# Side-chain changes in a minibinder against a DUF4332 domain-containing protein

The target is a DUF4332 domain-containing protein from Planctomycetota, possibly just one domain of it.

Target sequence: MVQWTLQSNACDVLSLGPRAAGRLATVGVRTVAELLAIKPQVAADQQFSAETIAAWQREAQLLLTMPLLPSNAARILAAIHMNSSERLLHSTPTQLIAEIESLWRDPNGPTWLASQEKPSVRAVCAWIGIAHQAHKSKAA

Starting minibinder: SAEETLKGMTEEESDIFQKLYLKLLDMKEAGDTSFDKEAFMKENNVSEETFKIIYNVVMYYLEEEAQQ

Here is the predicted structure of the unmutated complex.
């Protein structure tokens, strides 16, 4: 599995296309550390909203802290405003499943959902297990 | 089905599901076969009837994942 760090290229971590990568370069963001430090409203423009930037920040946080988490899981979890293993563990499975299903049914939801397979209940349970393992490794 | 049962759980039942899922996952990874059903039920104030339902769903999702 890929192991990301704060020095990793944010566009590589998030698999961003050239227009998004160009926006981040314009505002001086290359690394994950720089992405996490910028205020979303500063990075936002006509094309990329502050919420889009904030979701990228959450996705990067998830990938840094849960290396076993699949990239698509991190993107979906970021879209429902998840940003940490701690917060994921405080959500119940029924809450997570309901939020994910609501995301897929939202007519104003992210356009990338159209090409994304909706995660199964089994996948969601596995993500909770990954968050649990990350929490244990933190020596908590 | 297990999926329908899980989706129909209350918040309290879903919380118990998660606790049991993670506890049994840890025990399986450690090779620990000493799960104490009665202690778990007492600690979580869950009836035997409700526990059986939740346990079956937990085992469904643990078994397939762990048996690969």
């Amino acid at each position: 599995m890929v192991q990301w760090t704060l020095q990793s290229n944010a566009c590589d971590v998030l698999s961003l296309g050239p227009r998004a990568a160009g926006r981040l370069a314009t505002v001086g963001v290359r690394t994950v550390a720089e992405l996490l430090a910028i205020k979303p409203q500063v990075a936002a423009d006509q094309q990329f909203s502050a919420e889009t930037i904030a979701a990228w920040q959450r996705e990067a946080q998830l990938l840094l802290t849960m290396p076993l988490l699949p990239s698509n899981a991190a993107r979906i979890l970021a879209a429902i405003h998840m940003n940490s293993s701690e917060r994921l563990l405080h959500s119940t499975p029924t809450q997570l499943i309901a939020e994910i299903e609501s995301l897929w049914r939202d007519p104003n939801g992210p356009t990338w959902l159209a090409s994304q397979e909706k995660p199964s209940v089994r996948a969601v349970c596995a993500w909770i297990g990954i968050a649990h393992q990350a929490h244990k490794s933190k020596a908590a | 089905s297990a999926e329908e049962t899980l989706k129909g759980m209350t918040e309290e039942e879903s919380d118990i599901f998660q606790k049991l899922y993670l506890k049994l996952l840890d025990m399986k990874e450690a090779g620990d076969t000493s799960f104490d059903k009665e202690a778990f039920m007492k600690e979580n104030n869950v009836s035997e009837e409700t526990f059986k339902i939740i346990y079956n769903v937990v085992m469904y999702y643990l078994e397939e994942e762990a048996q690969q």

All structures and outcomes here are computed, and none rests on a binding measurement.

## Round 1: Met9Thr and Tyr21Asp

Met9Thr with Tyr21Asp is predicted to be very damaging, so the starting design remains the reference. There, binder Met9 only grazes target Thr94, while Tyr21 in helix 2 rests against target Cys125. The variant cannot be placed reliably. A small carboxylate is probably a poor substitute for a ring covering cysteine, though either change could be responsible.

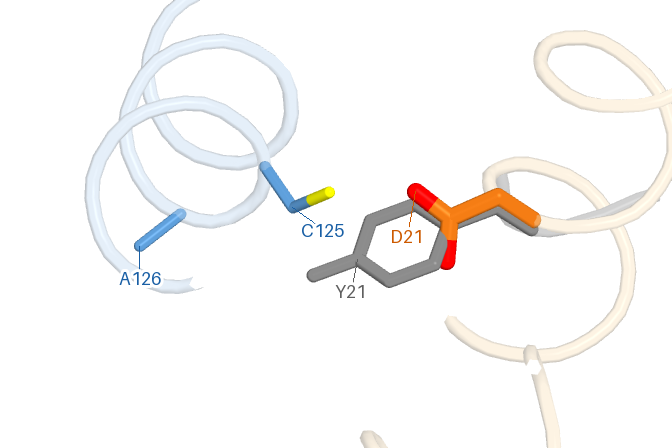
Tyr21Asp overlaid on the reference pose near target Cys125 and Ala126, with the old side chain gray, the new one orange and target residues blue. Only one of the repeated predictions is pictured each time, with dashes for its possible hydrogen bonds; a bond that most other predictions lack is treated as absent in the text.

## Round 2: Lys7Phe and Leu22Ala

Lys7Phe plus Leu22Ala is expected to hurt badly. In the reference, Lys7 lies against target Ile97 and forms a salt bridge with target Glu101, while Leu22 covers target Ile128 and His132. No dependable binding mode emerges, plausibly because a charge pair and a nonpolar contact are given up together.

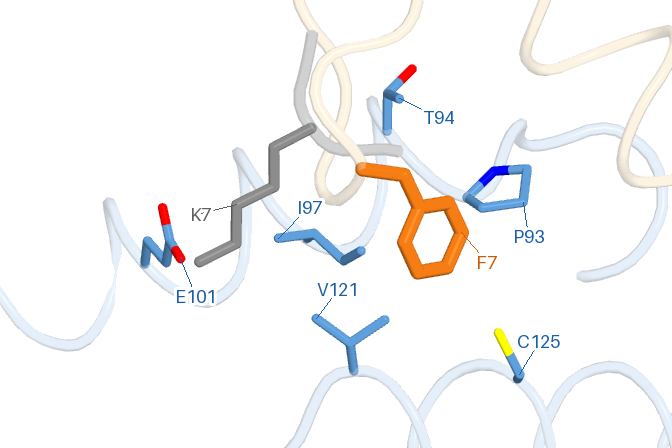
Lys7Phe overlaid on the reference pose, near target Ile97, Glu101 and Val121.

## Round 3: Tyr60Glu and Tyr61Phe

Tyr60Glu and Tyr61Phe together are predicted to be advantageous, and this variant becomes the reference. Both helix 4 tyrosines contact target Arg122 through packing and hydrogen bonds. Glu60 offers it a salt bridge instead, while Phe61 stays against target Val121 and Arg122 and also reaches target Cys125.

Elsewhere, Lys7 gains contact with target Val121 and Ser14 leaves target Thr92. An acid beside arginine and a plain ring on a nonpolar patch both make sense, but their contributions cannot be separated.

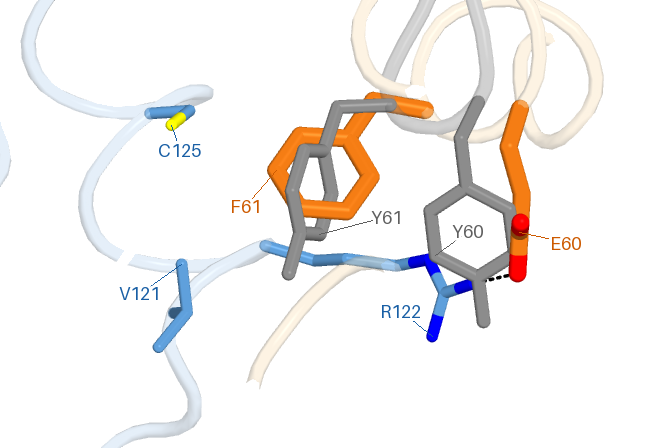
Tyr61Phe and Tyr60Glu beside target Val121, Arg122 and Cys125.

## Round 4: Leu6Phe and Asp26Gln

The combination of Leu6Phe and Asp26Gln is predicted to be severely harmful. Reference Leu6 fits against target Pro93 and Val121, and Asp26 hydrogen-bonds to target His132 while pairing with target Lys136. The variant's placement is uncertain. Phenylalanine may crowd the first site, and neutral glutamine cannot supply a salt bridge at the second.

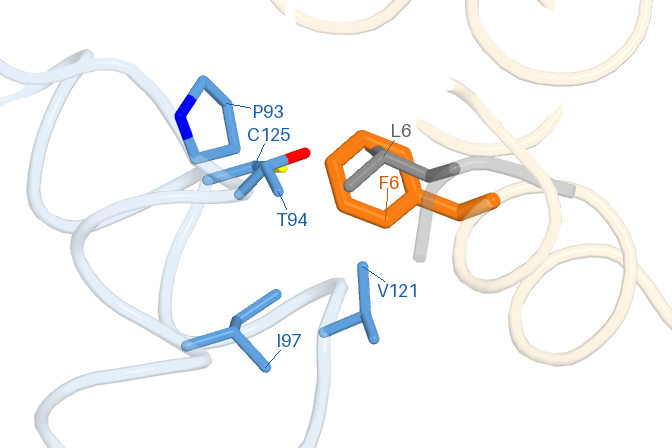
Leu6Phe near target Pro93, Ile97 and Val121.

## Round 5: Lys7Arg, Gln18Lys and Lys28Arg

Lys7Arg, Gln18Lys and Lys28Arg are jointly expected to help, and all three are carried forward. Arg7 keeps the contacts with target Glu101 and Val121. Like glutamine, Lys18 hydrogen-bonds to the backbone of target Leu89 and Ser91 and lies along target Pro93 and Ile128. Binder position 28 has no lasting contact either way.

The new hydrogen bonds come from unchanged Glu11, to target Thr92 and Thr94. Lysine's charged tip may also suit backbone carbonyls, though nothing isolates that effect.

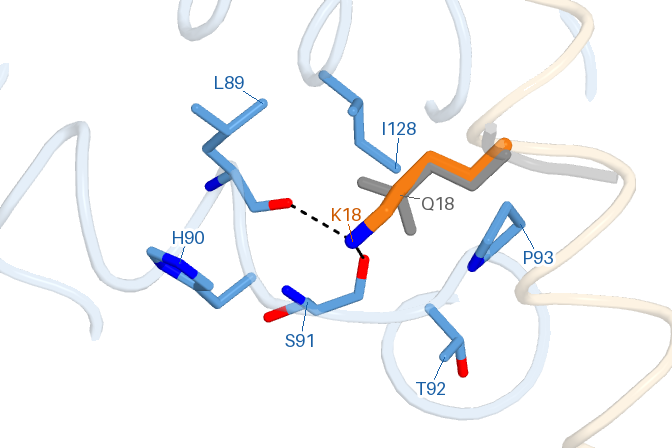
Gln18Lys among target Leu89, Ser91, Pro93 and Ile128.

## Round 6: Arg7Glu, Glu11Asp and Leu22Phe

Making Arg7Glu, Glu11Asp and Leu22Phe is predicted to be harmful. Glu7 loses the salt bridge to target Glu101 and may repel it. Asp11 keeps hydrogen bonds to target Thr94 and Gln95 but drops the one to target Thr92.

Phe22 extends its contact from target His132 to target Ile128 and Gly129. However, binder Tyr21, Glu29 and Phe61 lose interactions with target Cys125, Gln133 and Val121, respectively.

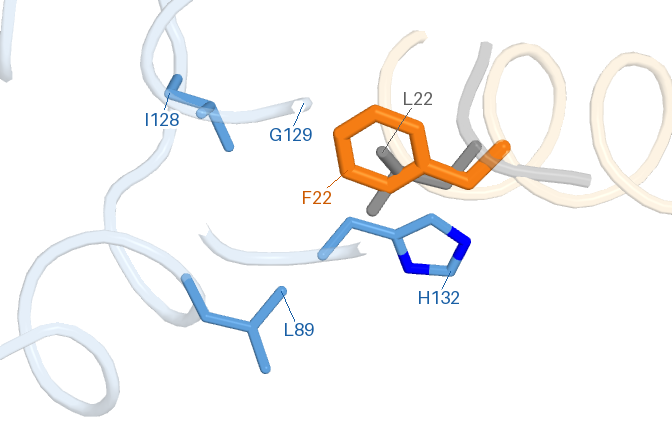
Leu22Phe beside target Ile128, Gly129 and His132.

## Round 7: Leu22Ala and Phe61Tyr

Leu22Ala with Phe61Tyr is predicted to be highly damaging. The contacts explain little of this, since Ala22 still meets target His132 and Tyr61 still meets target Val121, Arg122 and Cys125. Elsewhere, Glu3 loses a salt bridge to target Arg122 and Leu6 leaves target Pro93, which may reflect a poorer overall fit.

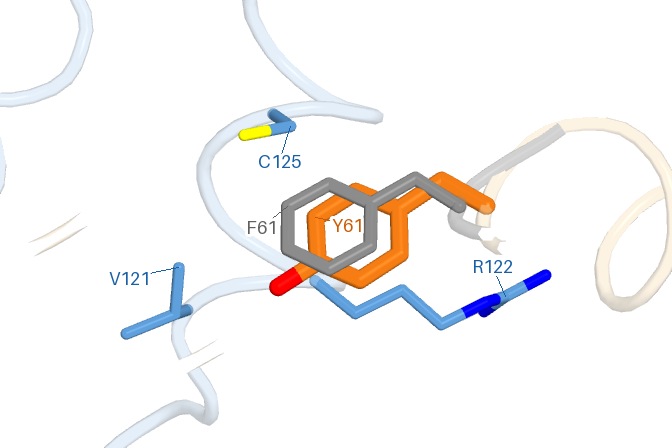
Phe61Tyr next to target Val121, Arg122 and Cys125.

## Round 8: Glu3Asp, Tyr21Trp and Glu29Asp

Together, Glu3Asp, Tyr21Trp and Glu29Asp are expected to hurt. Asp3 stays on target Val121 but loses the salt bridge to target Arg122. Asp29 gives up a hydrogen bond to target Gln133 and a salt bridge to target Lys136, so the shorter acids seem to lack reach. Trp21 covers target Cys125 without gaining a partner, and Glu11 loses its bonds to target Thr92 and Thr94.

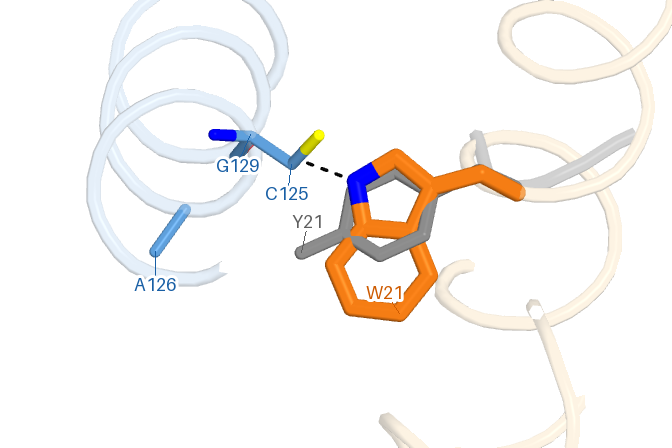
Tyr21Trp near target Cys125, Ala126 and Gly129.

## Round 9: Glu11Asp and Glu64Met

Pairing Glu11Asp with Glu64Met is predicted to be helpful, giving a new reference. Asp11 hydrogen-bonds to target Thr94 and Gln95, while binder Asp15 takes over the bond to target Thr92 and Ser14 settles against target Pro93.

Met64 gives up glutamate's salt bridge to target Arg122 and finds no regular partner. Glu3 trades its own bridge for a bond to that arginine's backbone, and Leu6 and Phe17 leave target Pro93. The rearranged polar network may outweigh these losses, but neither change is tested alone.

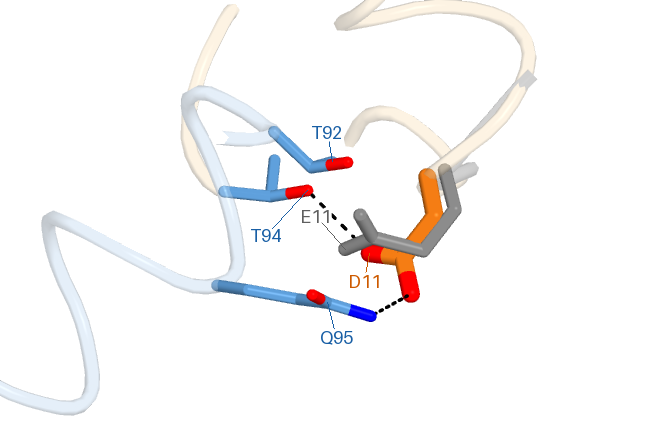
Glu11Asp beside target Thr92, Thr94 and Gln95.

## Round 10: Lys18Tyr and Phe61Val

Lys18Tyr and Phe61Val are expected to hurt greatly. In the reference, Lys18 bonds to the backbone of target Leu89 and Ser91, and Phe61 spans target Val121, Arg122 and Cys125. The variant finds no convincing position. A rigid ring probably cannot mimic lysine's flexible donor, and valine may be too small for its patch.

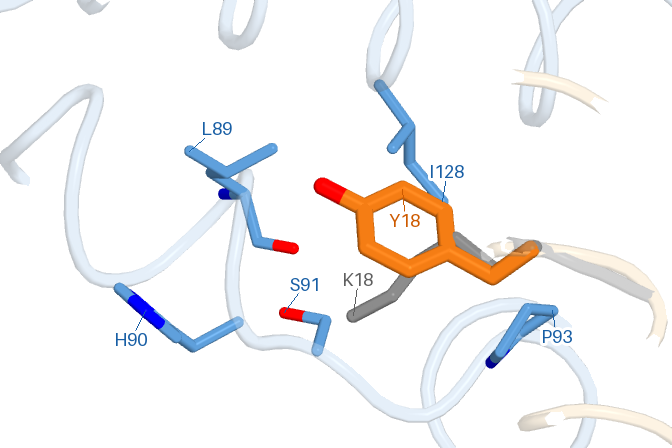
Lys18Tyr overlaid on the reference pose, near target Leu89, Ser91, Pro93 and Ile128.

## Round 11: Glu3Met, Asp11Tyr and Leu25Phe

The set of Glu3Met, Asp11Tyr and Leu25Phe is predicted to be very harmful. Met3 loses the bond to the backbone of target Arg122. Tyr11 leans on target Thr94 without aspartate's hydrogen bonds, and neighboring binder residues Ser14 and Asp15 lose interactions too. Phe25 reaches target Gln133, where leucine only skims target Gly129, but this apparently cannot repay the polar losses.

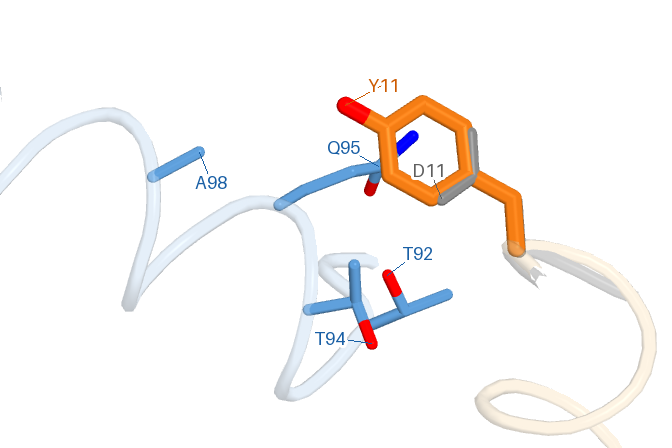
Asp11Tyr near target Thr92, Thr94 and Gln95.

## Round 12: Arg7Asp, Phe17Thr and Leu25Gly

Introducing Arg7Asp, Phe17Thr and Leu25Gly is predicted to be severely damaging. With no trustworthy model of the complex, the reasons are inferred. Aspartate cannot replace Arg7 opposite target Glu101, and threonine offers less cover for target Cys125 than Phe17. Although Leu25 hardly meets the target, glycine there may destabilize helix 2.

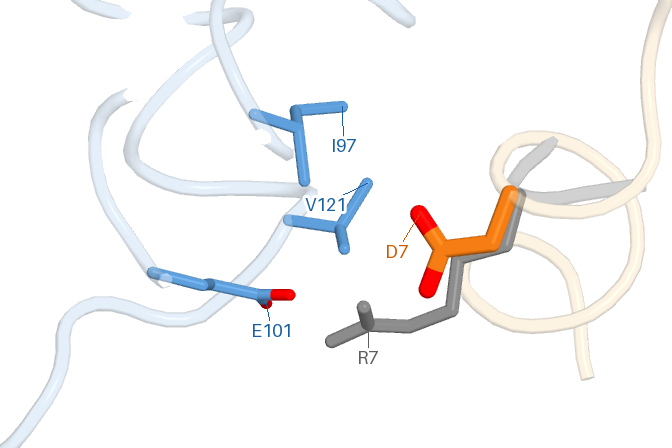
Arg7Asp overlaid on the reference pose, near target Ile97, Glu101 and Val121.

## Round 13: Arg7Tyr and Glu29Asp

Arg7Tyr with Glu29Asp is expected to hurt substantially. Tyr7 contacts target Ile97 and Val121 but turns the salt bridge with target Glu101 into a hydrogen bond. Asp29 again misses the bond to target Gln133, and Asp11 loses its bond to target Gln95. Leu6 and Phe17 regain target Pro93, yet the added packing seems a poor trade.

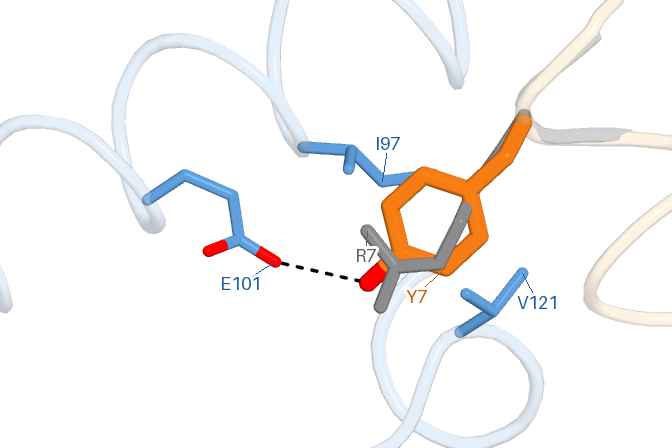
Arg7Tyr beside target Ile97, Glu101 and Val121.

## Round 14: Asp26Gly and Glu60Asp

Asp26Gly alongside Glu60Asp is predicted to be strongly damaging. Gly26 loses all of aspartate's hold on target His132 and Lys136, whereas Asp60 retains the salt bridge to target Arg122. That makes glycine, also a poor helix former, the likelier cause, although binder Glu3, Asp11 and Ser14 lose contacts as well.

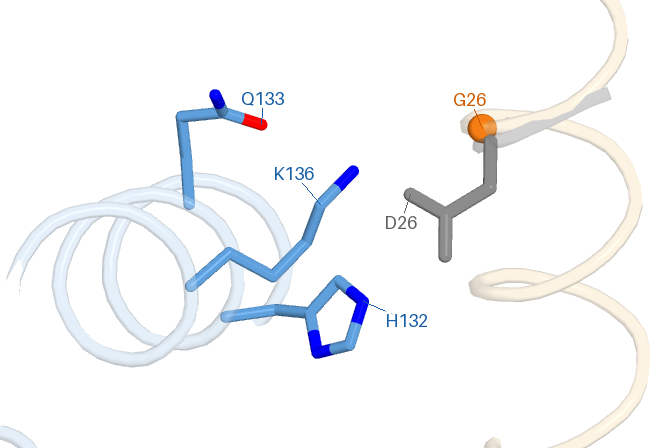
Asp26Gly near target His132, Gln133 and Lys136.

## Round 15: Asp15Leu and Leu22Tyr

Asp15Leu and Leu22Tyr are predicted to be very harmful as a pair. Reference Asp15 hydrogen-bonds to target Thr92, and Leu22 rests on target His132. The variant's docking is unresolved. Leucine's side chain cannot make that hydrogen bond, and tyrosine's hydroxyl may be awkward to bury.

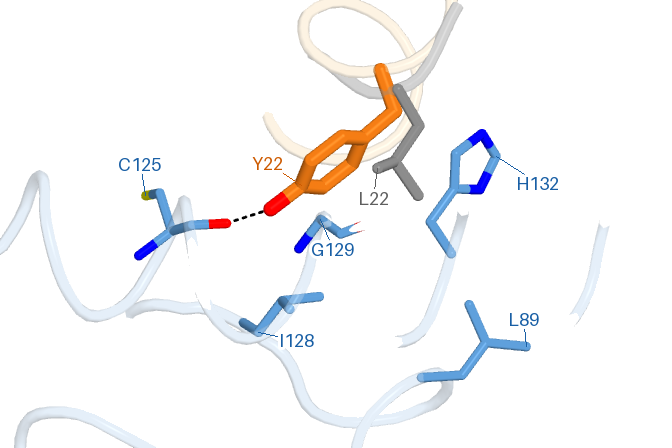
Leu22Tyr near target Leu89, Ile128 and His132.

## Round 16: Leu22Asp and Phe61Tyr

Combining Leu22Asp with Phe61Tyr is expected to hurt severely. No reliable arrangement is found. Both changes add polarity at packing sites, Leu22 against target His132 and Phe61 against target Val121 and Cys125, so the cost of shedding water is a plausible reason.

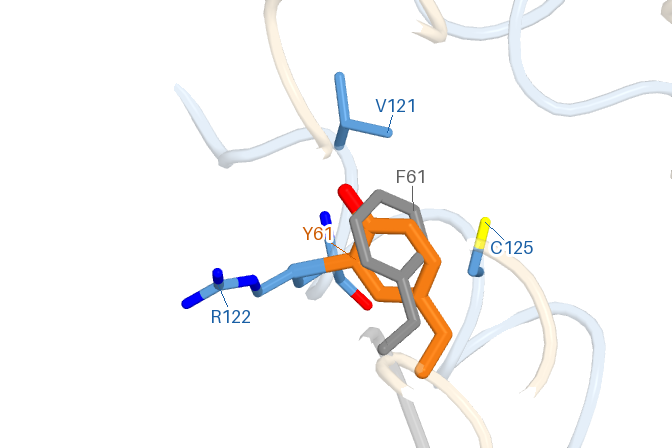
Phe61Tyr with target Val121, Arg122 and Cys125.

## Round 17: Glu3Leu, Phe17Leu and Glu60Lys

Glu3Leu, Phe17Leu and Glu60Lys are collectively predicted to be highly damaging. Leu3 loses the bond to the backbone of target Arg122, and Leu17 only brushes target Cys125, which phenylalanine covers. Lys60 forfeits the salt bridge to target Arg122 and may be repelled by it. Met64 moves against that arginine, apparently without compensating.

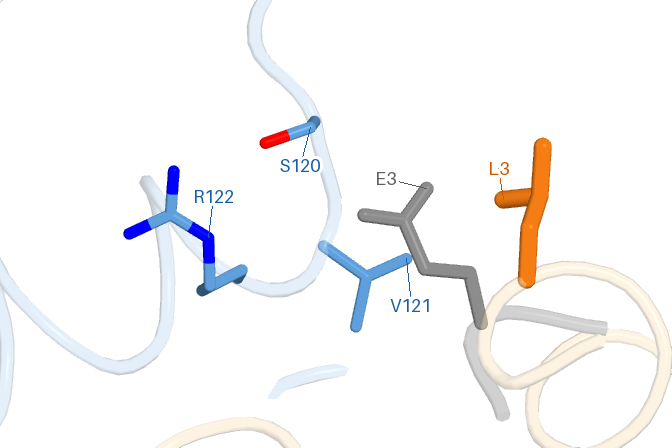
Glu3Leu beside target Ser120, Val121 and Arg122.

## Round 18: Glu3Tyr and Ser14Leu

Glu3Tyr plus Ser14Leu is expected to hurt badly. Reference Ser14 tucks against target Pro93 and bonds to both backbone and side chain of target Thr94, while Glu3 bonds to the backbone of target Arg122. The variant has no well-defined placement. Leucine lacks serine's hydroxyl and is probably too bulky, though tyrosine may contribute.

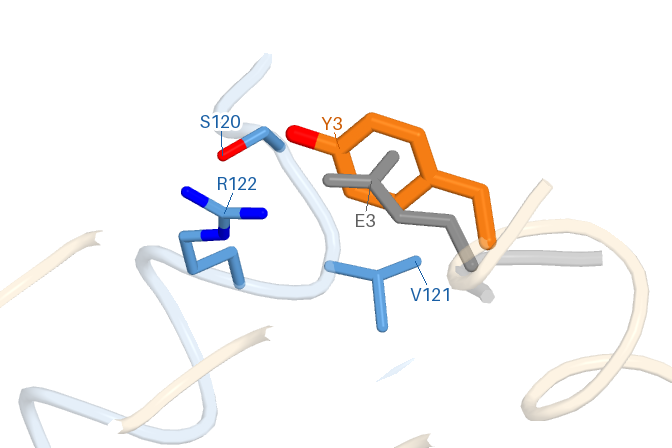
Glu3Tyr overlaid on the reference pose, near target Ser120, Val121 and Arg122.

## Round 19: Asp15Glu and Leu22Phe

Asp15Glu with Leu22Phe is predicted to be tolerated, with no clear gain, so the reference stays. Glu15 preserves the hydrogen bond to target Thr92, and Phe22 keeps target His132 while adding target Leu89 and Ile128. With Phe22 accommodated here and Asp11 in round 9, Arg7Glu becomes the main suspect in round 6, though the backgrounds differ.

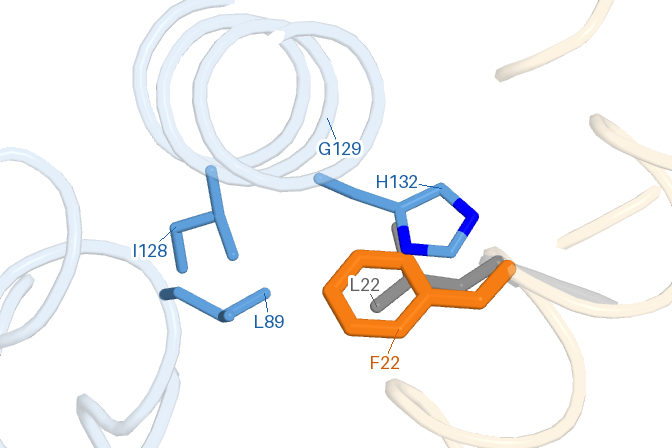
Leu22Phe among target Leu89, Ile128, Gly129 and His132.

## The resulting design

The best design comes from round 9 and is predicted to be far better than the start. It carries Lys7Arg, Glu11Asp, Gln18Lys, Lys28Arg, Tyr60Glu, Tyr61Phe and Glu64Met.

Final sequence: SAEETLRGMTDEESDIFKKLYLKLLDMREAGDTSFDKEAFMKENNVSEETFKIIYNVVMEFLEMEAQQ

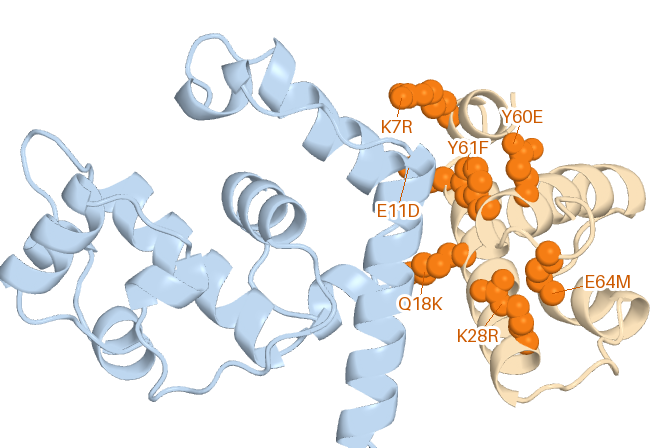
The final complex, with the target pale blue, the binder pale orange and side chains that differ from the start as orange spheres.

## What this target wants from a binder

Every round combines changes, so preferences at single positions are inferences. Early in binder helix 2, the predictions favor a hydrogen-bond network with target Thr92, Thr94 and Gln95, built from acids at 11 and 15 and a small serine at 14. A flexible donor such as Lys18 suits the backbone of target Leu89 and Ser91.

At the center, they favor rings at binder positions 17, 21 and 61 around target Cys125, leucine at 6 against target Ile97 and Val121, and leucine or phenylalanine at 22 against target His132.

Around that core, they favor complementary polar groups: a positive residue at binder position 7 for target Glu101, Asp26 for target His132 and Lys136, and Glu60 for target Arg122. Binder Glu3 and Glu29 have the length to reach target Arg122 and Gln133, respectively.

The predictions disfavor designs that reverse the charge at binder positions 7 or 60, put bulky groups at 11, 14 or 18, shrink or add charge to the central packing residues, or place glycine in helix 2. Extra packing generally does not appear to make up for lost polar contacts.